Tuning a nanobody against a DUF721 domain

How does a binder cover a surface where greasy side chains sit among both acids and bases? Burying nonpolar groups pays, but stripping water from a charge is costly unless a partner replaces it. That is the problem posed by this largely helical site on a DUF721 domain-containing protein from Gammaproteobacteria.

Target: MSNNKPKSLSELLSSPKSQIGQLAARARAKVALTDHIRKGLAPDLAAELINCTLQDDGTLVIRASSPEWATRLRFDSERLLELGRQRHPGATQVKVKVAHPGY

Starting nanobody: QVQLVESGGGLVQTGDSLRLSCAASGRTFSTYVVGWFRQAPGKERELVAAINRSGSLTYYADFAKGRFTISRDNAKNMLYLRMSSLKPEDTAVYYCAASDGLRRNIFALRPDYWGQGTQVTVSS

Here is the predicted structure of the unmutated complex.
Amino acid sequence: MSNNKPKSLSELLSSPKSQIGQLAARARAKVALTDHIRKGLAPDLAAELINCTLQDDGTLVIRASSPEWATRLRFDSERLLELGRQRHPGATQVKVKVAHPGY
Amino acid sequence: QVQLVESGGGLVQTGDSLRLSCAASGRTFSTYVVGWFRQAPGKERELVAAINRSGSLTYYADFAKGRFTISRDNAKNMLYLRMSSLKPEDTAVYYCAASDGLRRNIFALRPDYWGQGTQVTVSS
């Protein structure tokens, strides 16, 4: 009797209640945070910052392209935290890691 | 907005120790990442050591590890470099430098402020 049509991919990506829509929203937030942090950095540091995420415990995770660039970013973690708090005032600490290759 | 003046350089012999000081004048020394650079004749200026704003993290070039110690005293606006086991290849003009951190990357040889330098000469 009542046969609902499957939602389109566009509708699923737009829905805040679907699992796919929630994943899409998290991806957009990750890109926005990463772009925000990069804008506060010198161009050479920004180029080697791969992504940023905010964990539920308030940890801002910054991922660098290599151990050397992670060391350089980590050197002023206080400033990184200040930048992150401009977008997410609840951020409490920064951890800088090397981005892992996508296996 | 910060002036940096190095002191403590001189002529020493191989194996000696030497302590460099950098006096900063200005109200905001504690807001800078600071470090020591050196330049030997005919060579490019190179980072020796750096220390973050609070003093909790330090960096040393490979040639400095185990022989040199960087420290800062934010209450006195002072930066120090203790050098031990000095070698003739450590002969250089040593510069104190300050950077506002991530926008002026101290690792890229472009800090905001430089001192005038102090000569260290290590004889064989």

All structures and outcomes here are computed, and none has been tested by experiment. Numbering runs sequentially along each chain, without an antibody scheme. Substitutions are always in the nanobody, and each variant is compared with the reference, the best design so far.

1. Problem: Leu102 in CDR3 packs on target Arg79 and makes a backbone hydrogen bond with target Ala42. Is the predicted effect of L102R on affinity positive, negative, or null? Solution: Positive, and this becomes the reference. Arg102 loses that bond but still packs on Arg79 and reaches target Glu82. The new salt bridge may outweigh having like charges close together.

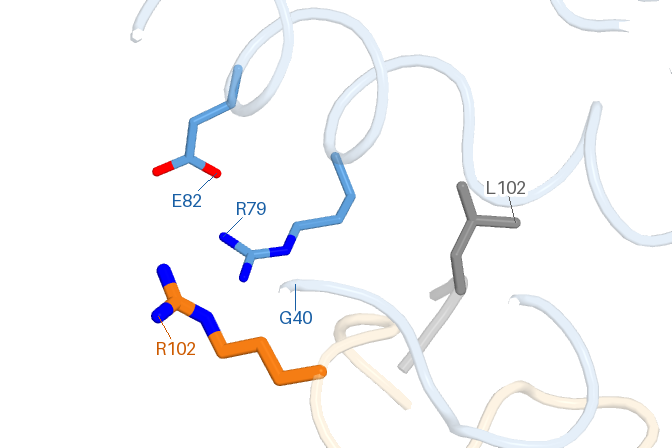
L102R near target Gly40, Arg79 and Glu82, with the old side chain gray (overlaid on the new pose), the new one orange and target residues blue. Throughout, dashed lines are the polar contacts of just the one model drawn; the text goes by what most predictions agree on, which may be fewer bonds.

2. Problem: Val33 in CDR1 packs on target Phe75. Would you expect V33I to loosen the binder's hold? Solution: Yes, the modelled hold loosens. Ile33 touches both Phe75 and target Asp76, and CDR2 gains polar contacts, so the contacts don't explain the loss. The extra methyl may crowd this spot.

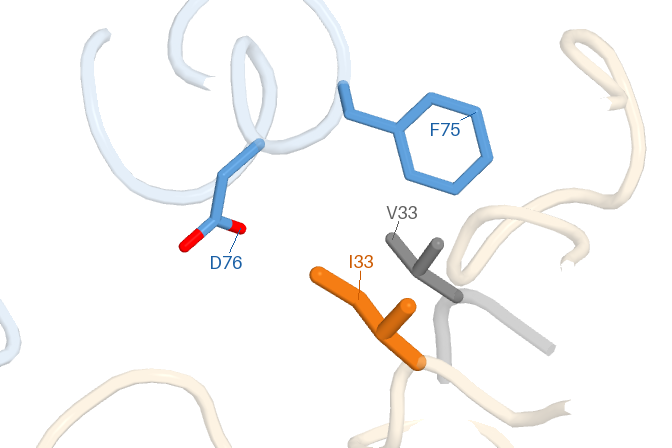
V33I beside target Phe75 and Asp76.

3. Problem: Asn105 in CDR3 rests against target Leu45. Judge the N105D variant: does predicted binding drop? Solution: No, it climbs sharply, and the substitution is kept. Asp105 preserves the packing and adds a salt bridge to target Arg72, while binder Arg53 pairs with target Asp76. Adding a complementary charge with almost no change in shape is the likely benefit.

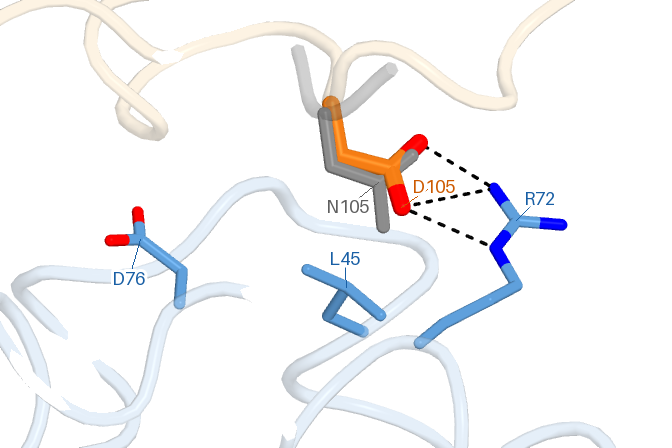
N105D with target Leu45, Arg72 and Asp76.

4. Problem: Arg102 packs on target Arg79, Arg103 grazes target Ala42 and Pro43, and Asp105 pairs with target Arg72. Does R102Y+R103Y+D105S leave predicted binding unchanged? Solution: No, it goes down. The tyrosines make much the same contacts as the arginines, while Ser105 trades the salt bridge for hydrogen bonds to target Asp44. That trade is a plausible cause, though not isolated here.

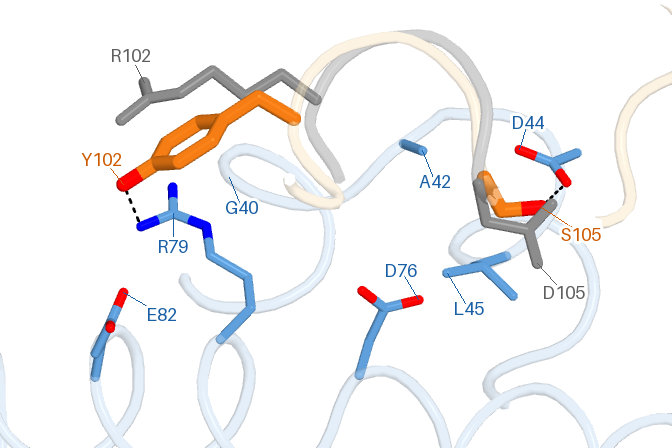
R102Y and D105S near target Asp44, Leu45 and Arg79.

5. Problem: Leu57 in CDR2 packs on target Phe75, while in CDR3 Arg104 brushes target Ala42 and Ala108 brushes target Arg72. Does L57M+R104Y+A108S push predicted affinity up or down? Solution: Up, and all three substitutions enter the reference. Met57 reaches target Arg74 as well as Phe75, whereas Tyr104 and Ser108 stay peripheral. Methionine's flexible chain may fit better, but the credit belongs to the set.

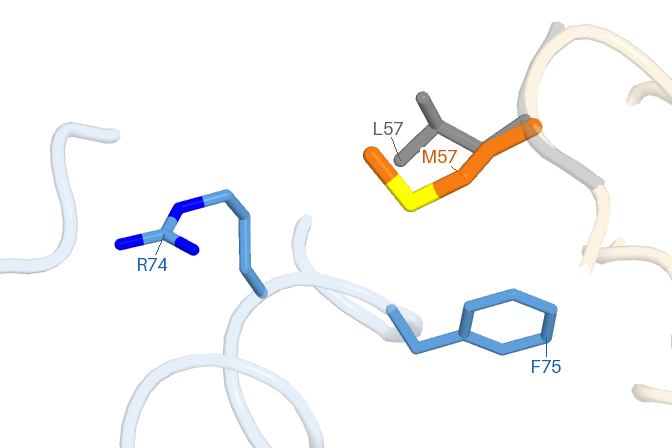
L57M against target Arg74 and Phe75.

6. Problem: Ile51 in CDR2 grazes target Phe75, Ile106 has no lasting target contact, and Ser108 skims target Arg72. Is the computed effect of I51V+I106F+S108G positive, negative, or null? Solution: Strongly negative. The replacements are equally marginal, but binder Arg53 loses contacts with target Glu78 and Arg79. Altered support for the loops could be responsible.

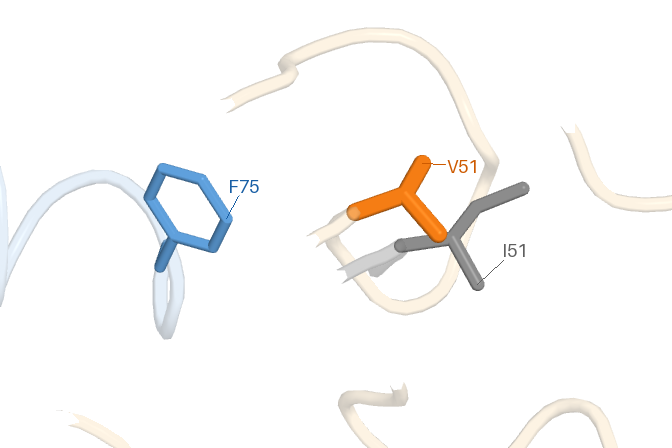
I51V near target Phe75.

7. Problem: Asp105 packs on target Leu45 and pairs with target Arg72. Would you expect D105S alone to loosen the hold? Solution: Yes, the predicted hold is much looser. Ser105 keeps the packing and hydrogen-bonds to target Asp44, but the Arg72 bridge goes, as does binder Arg53's bridge to target Asp76. A neutral hydrogen bond seems a poor replacement for the charge pair.

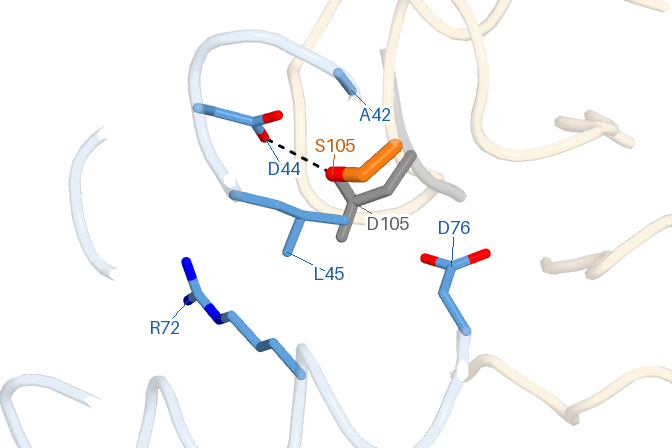
D105S among target Asp44, Leu45 and Arg72.

8. Problem: Arg53 in CDR2 engages target Asp76, Glu78 and Arg79, Tyr59 packs on target Phe75, and Arg102 lies along Arg79. Judge R53N+Y59F+R102Y: does modelled binding drop? Solution: Yes, steeply. Phe59 still meets Phe75, but Asn53 and Tyr102 make only glancing contact. Asparagine lacks arginine's reach and charge, a likely contributor among these simultaneous changes.

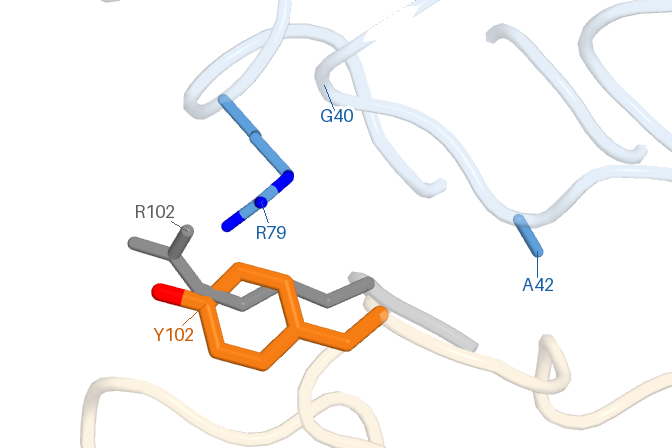
R102Y near target Gly40, Ala42 and Arg79.

9. Problem: Asn52 and Tyr59 in CDR2 pack on target Phe75, and Ser108 skims target Arg72. Does N52S+Y59D+S108N leave predicted binding unchanged? Solution: No, it falls a long way. Ser52 hardly reaches Phe75, Asp59 sets a charge against that ring, and Asn108 hydrogen-bonds to target Asp44. Poorer cover for the phenylalanine probably contributes.

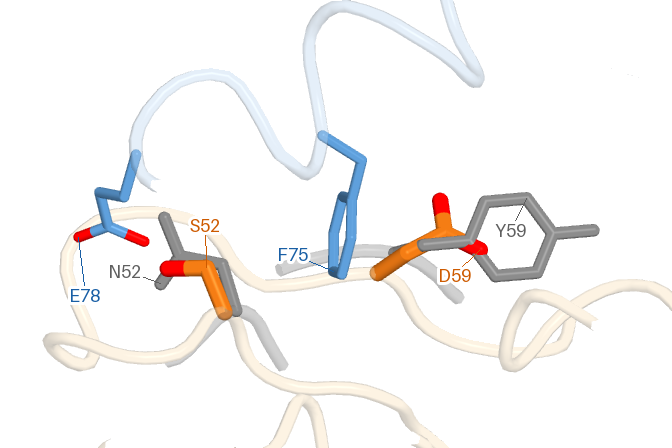
N52S and Y59D near target Phe75 and Glu78.

10. Problem: Ser54 in CDR2 hydrogen-bonds to target Glu78, while in CDR3 Asp100 grazes target Arg79 and Arg102 packs on it. Which way does S54G+D100R+R102S push predicted affinity? Solution: Far down. Gly54 loses the Glu78 bonds, Arg100 finds no stable partner, and Ser102 leaves Arg79, making a backbone bond with target Ala42. Any of these changes could matter.

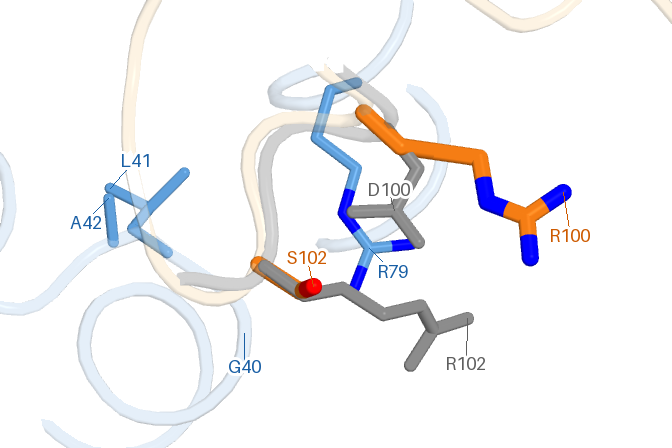
R102S and D100R near target Ala42 and Arg79.

11. Problem: Asp105 sits against target Leu45, paired with target Arg72. Is the predicted effect of D105E positive, negative, or null? Solution: Negative. Glu105 keeps both interactions, so the contacts offer no explanation. Its longer, more flexible chain may cost more to hold in place.

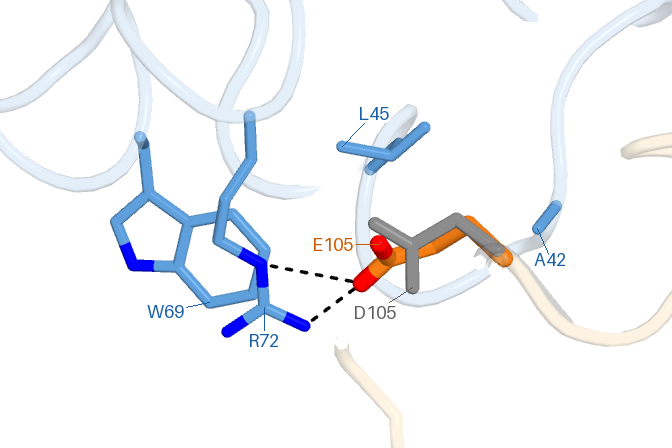
D105E with target Leu45, Trp69 and Arg72.

12. Problem: Arg103 in CDR3 only brushes target Ala42 and Pro43. Would you expect R103I to loosen the hold? Solution: Yes, greatly, in the prediction. Ile103 packs on target Leu41, Leu45, Asp76, Arg79 and Leu80, and takes over binder Gly101's backbone bond to Ala42. Binder Arg53 also loses its bond to target Glu78. The loop appears to rearrange to bury the isoleucine, sacrificing its previous fit.

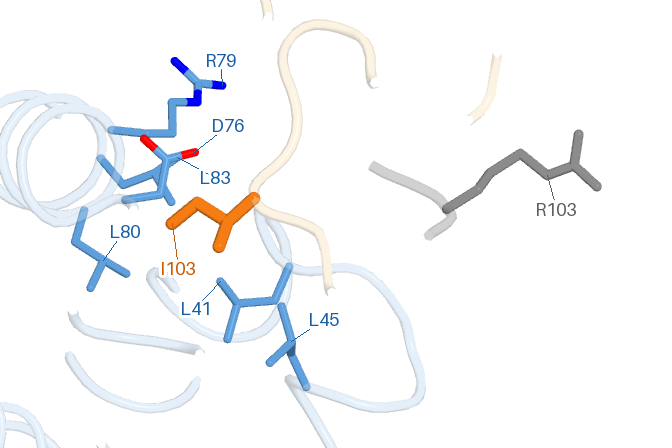
R103I among target Leu41, Leu45 and Leu80, with the old binder overlaid on the new pose.

13. Problem: Met57 covers target Arg74 and Phe75, Thr58 grazes Phe75, and Asp105 pairs with target Arg72. Judge M57Q+T58Y+D105Y: does predicted binding drop? Solution: Yes, drastically. The complex cannot be placed reliably, so new contacts are unknown. Exchanging a small acid for a bulky ring is one possible cause.

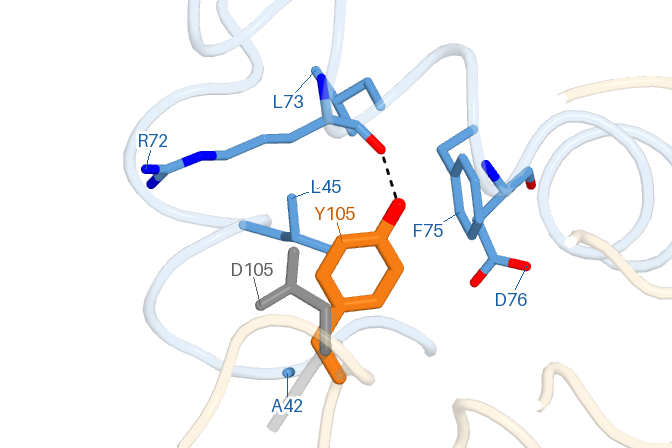
D105Y near target Leu45, Arg72 and Phe75.

14. Problem: Ser54 bonds to target Glu78, Asp100 skims target Arg79, and Arg102 packs on Arg79. Does S54N+D100W+R102V leave computed binding unchanged? Solution: No, it goes down sharply. Asn54 loses the Glu78 bonds and Trp100 stays marginal. Val102 settles among target Leu41, Leu45 and Leu80 and takes the Ala42 backbone bond from binder Gly101. This echoes variant 12 and suggests another shifted loop.

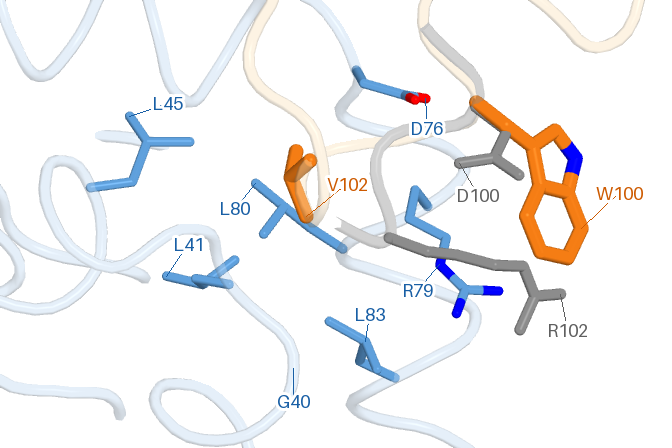
R102V and D100W near target Leu41, Leu45 and Arg79, with the old binder overlaid on the new pose.

15. Problem: Asp105 touches target Leu45 and forms a salt bridge with target Arg72. In your opinion, does D105K push predicted affinity up or down? Solution: Far down, with no trustworthy binding arrangement emerging. Lysine would bring a positive charge toward Arg72, presumably turning attraction into repulsion.

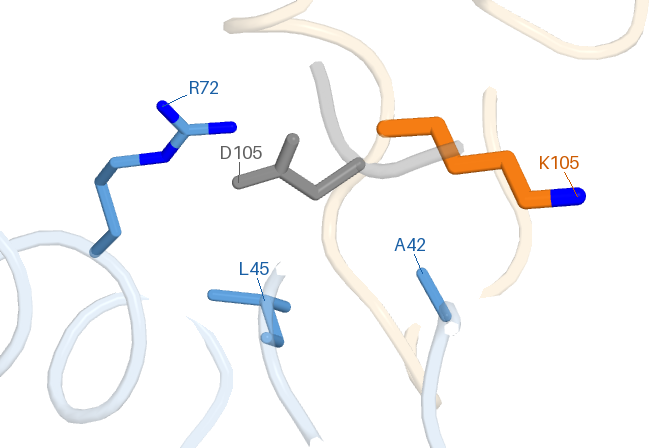
D105K laid onto the reference pose, near target Ala42, Leu45 and Arg72.

16. Problem: Gly101 in CDR3 makes a backbone hydrogen bond with target Ala42. Is the modelled effect of G101M positive, negative, or null? Solution: Negative. Met101 keeps the bond and packs on target Leu45, Asp76 and Arg79, but binder Arg53 loses contacts with target Glu78 and Arg79 and picks up target Glu82. The added bulk may displace that arginine.

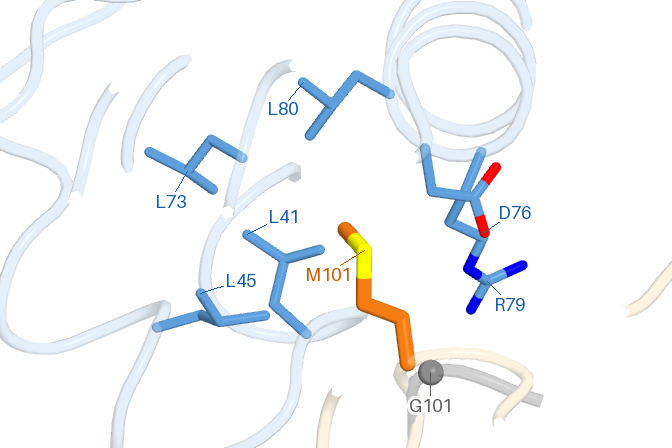
G101M among target Leu45, Asp76 and Arg79.

17. Problem: Thr58 grazes target Phe75, Asp100 grazes target Arg79, and Phe107 in CDR3 packs on target Arg72 and Phe75. Would you expect T58S+D100F+F107L to loosen the hold? Solution: Yes, the computed hold weakens greatly. Ser58 remains peripheral, Phe100 makes no consistent contact, and Leu107 keeps the same partners. An aromatic face may suit them better, though losing Asp100 could equally matter.

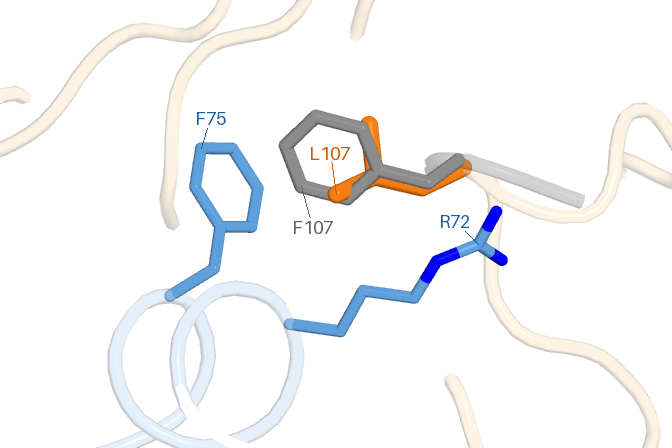
F107L against target Arg72 and Phe75.

18. Problem: Ser108 lies at the rim, just brushing target Arg72. Judge S108N alone: does predicted binding drop? Solution: Yes, it drops. Asn108 gains a hydrogen bond to target Asp44, and binder Ile106 now packs on target Phe75. These gains leave the result unexplained, although exposed hydrogen bonds often add little because water competes for them.

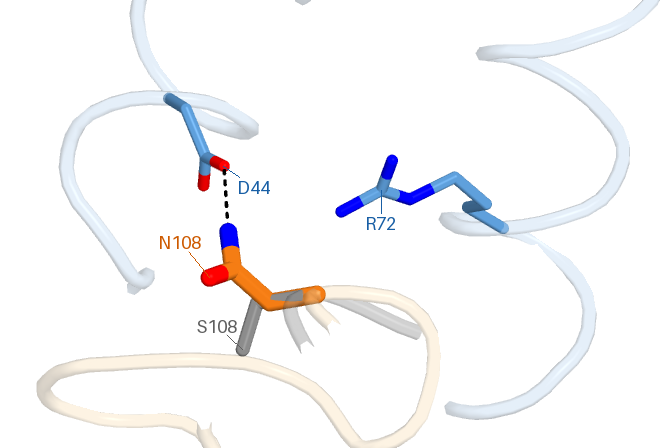
S108N near target Asp44 and Arg72.

19. Problem: Asp105 packs on target Leu45 and pairs with target Arg72. Does the reversion D105N leave predicted binding unchanged? Solution: No, it falls steeply. Asn105 keeps the packing but bonds to target Asp44 instead of Arg72, and binder Arg53 swaps target Asp76 for Glu82. Since the shapes are nearly identical, charge is the likeliest explanation.

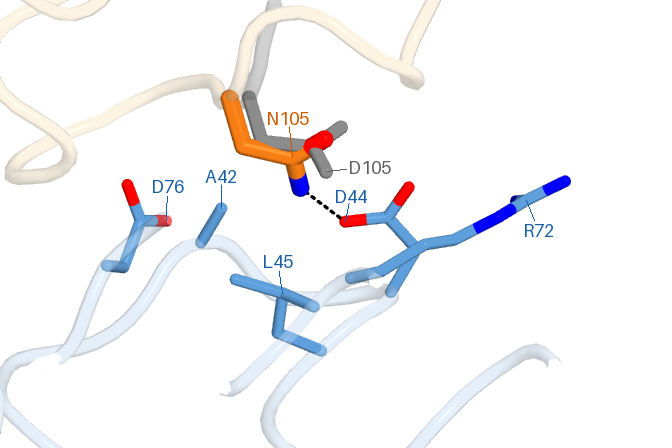
D105N among target Asp44, Leu45 and Arg72.

The best design is variant 5, carrying L57M+L102R+R104Y+N105D+A108S. Its interface is modelled with confidence, and its predicted binding is far better than the starting nanobody's.

Final nanobody: QVQLVESGGGLVQTGDSLRLSCAASGRTFSTYVVGWFRQAPGKERELVAAINRSGSMTYYADFAKGRFTISRDNAKNMLYLRMSSLKPEDTAVYYCAASDGRRYDIFSLRPDYWGQGTQVTVSS

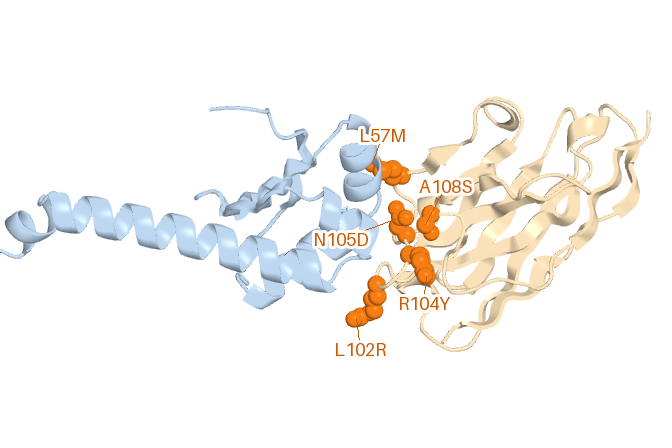
The final complex, with the target pale blue, the binder pale orange and side chains that differ from the start as orange spheres.

The predictions favor, most clearly, a short acid at binder position 105, resting on target Leu45 and paired with target Arg72. Glutamate fares worse, and serine, asparagine and lysine much worse.

They also favor close cover of target Phe75 by binder Val33, Ala50, Asn52, Met57, Tyr59 and Phe107, although only position 33 is tested alone. In the favored pose, binder Arg53 bridges to target Asp76, Ser54 hydrogen-bonds to target Glu78, and Gly101 bonds through its backbone to target Ala42. Arginine beats leucine at binder position 102, packing on target Arg79, even though its early bridge to Glu82 does not persist.

The changes to avoid are extra bulk at binder positions 33 and 101, hydrophobic residues that draw CDR3 into the target's leucine patch, and polar residues that offer only a hydrogen bond to target Asp44. Here, added contacts often accompany weaker predicted binding, especially when existing ones are disturbed.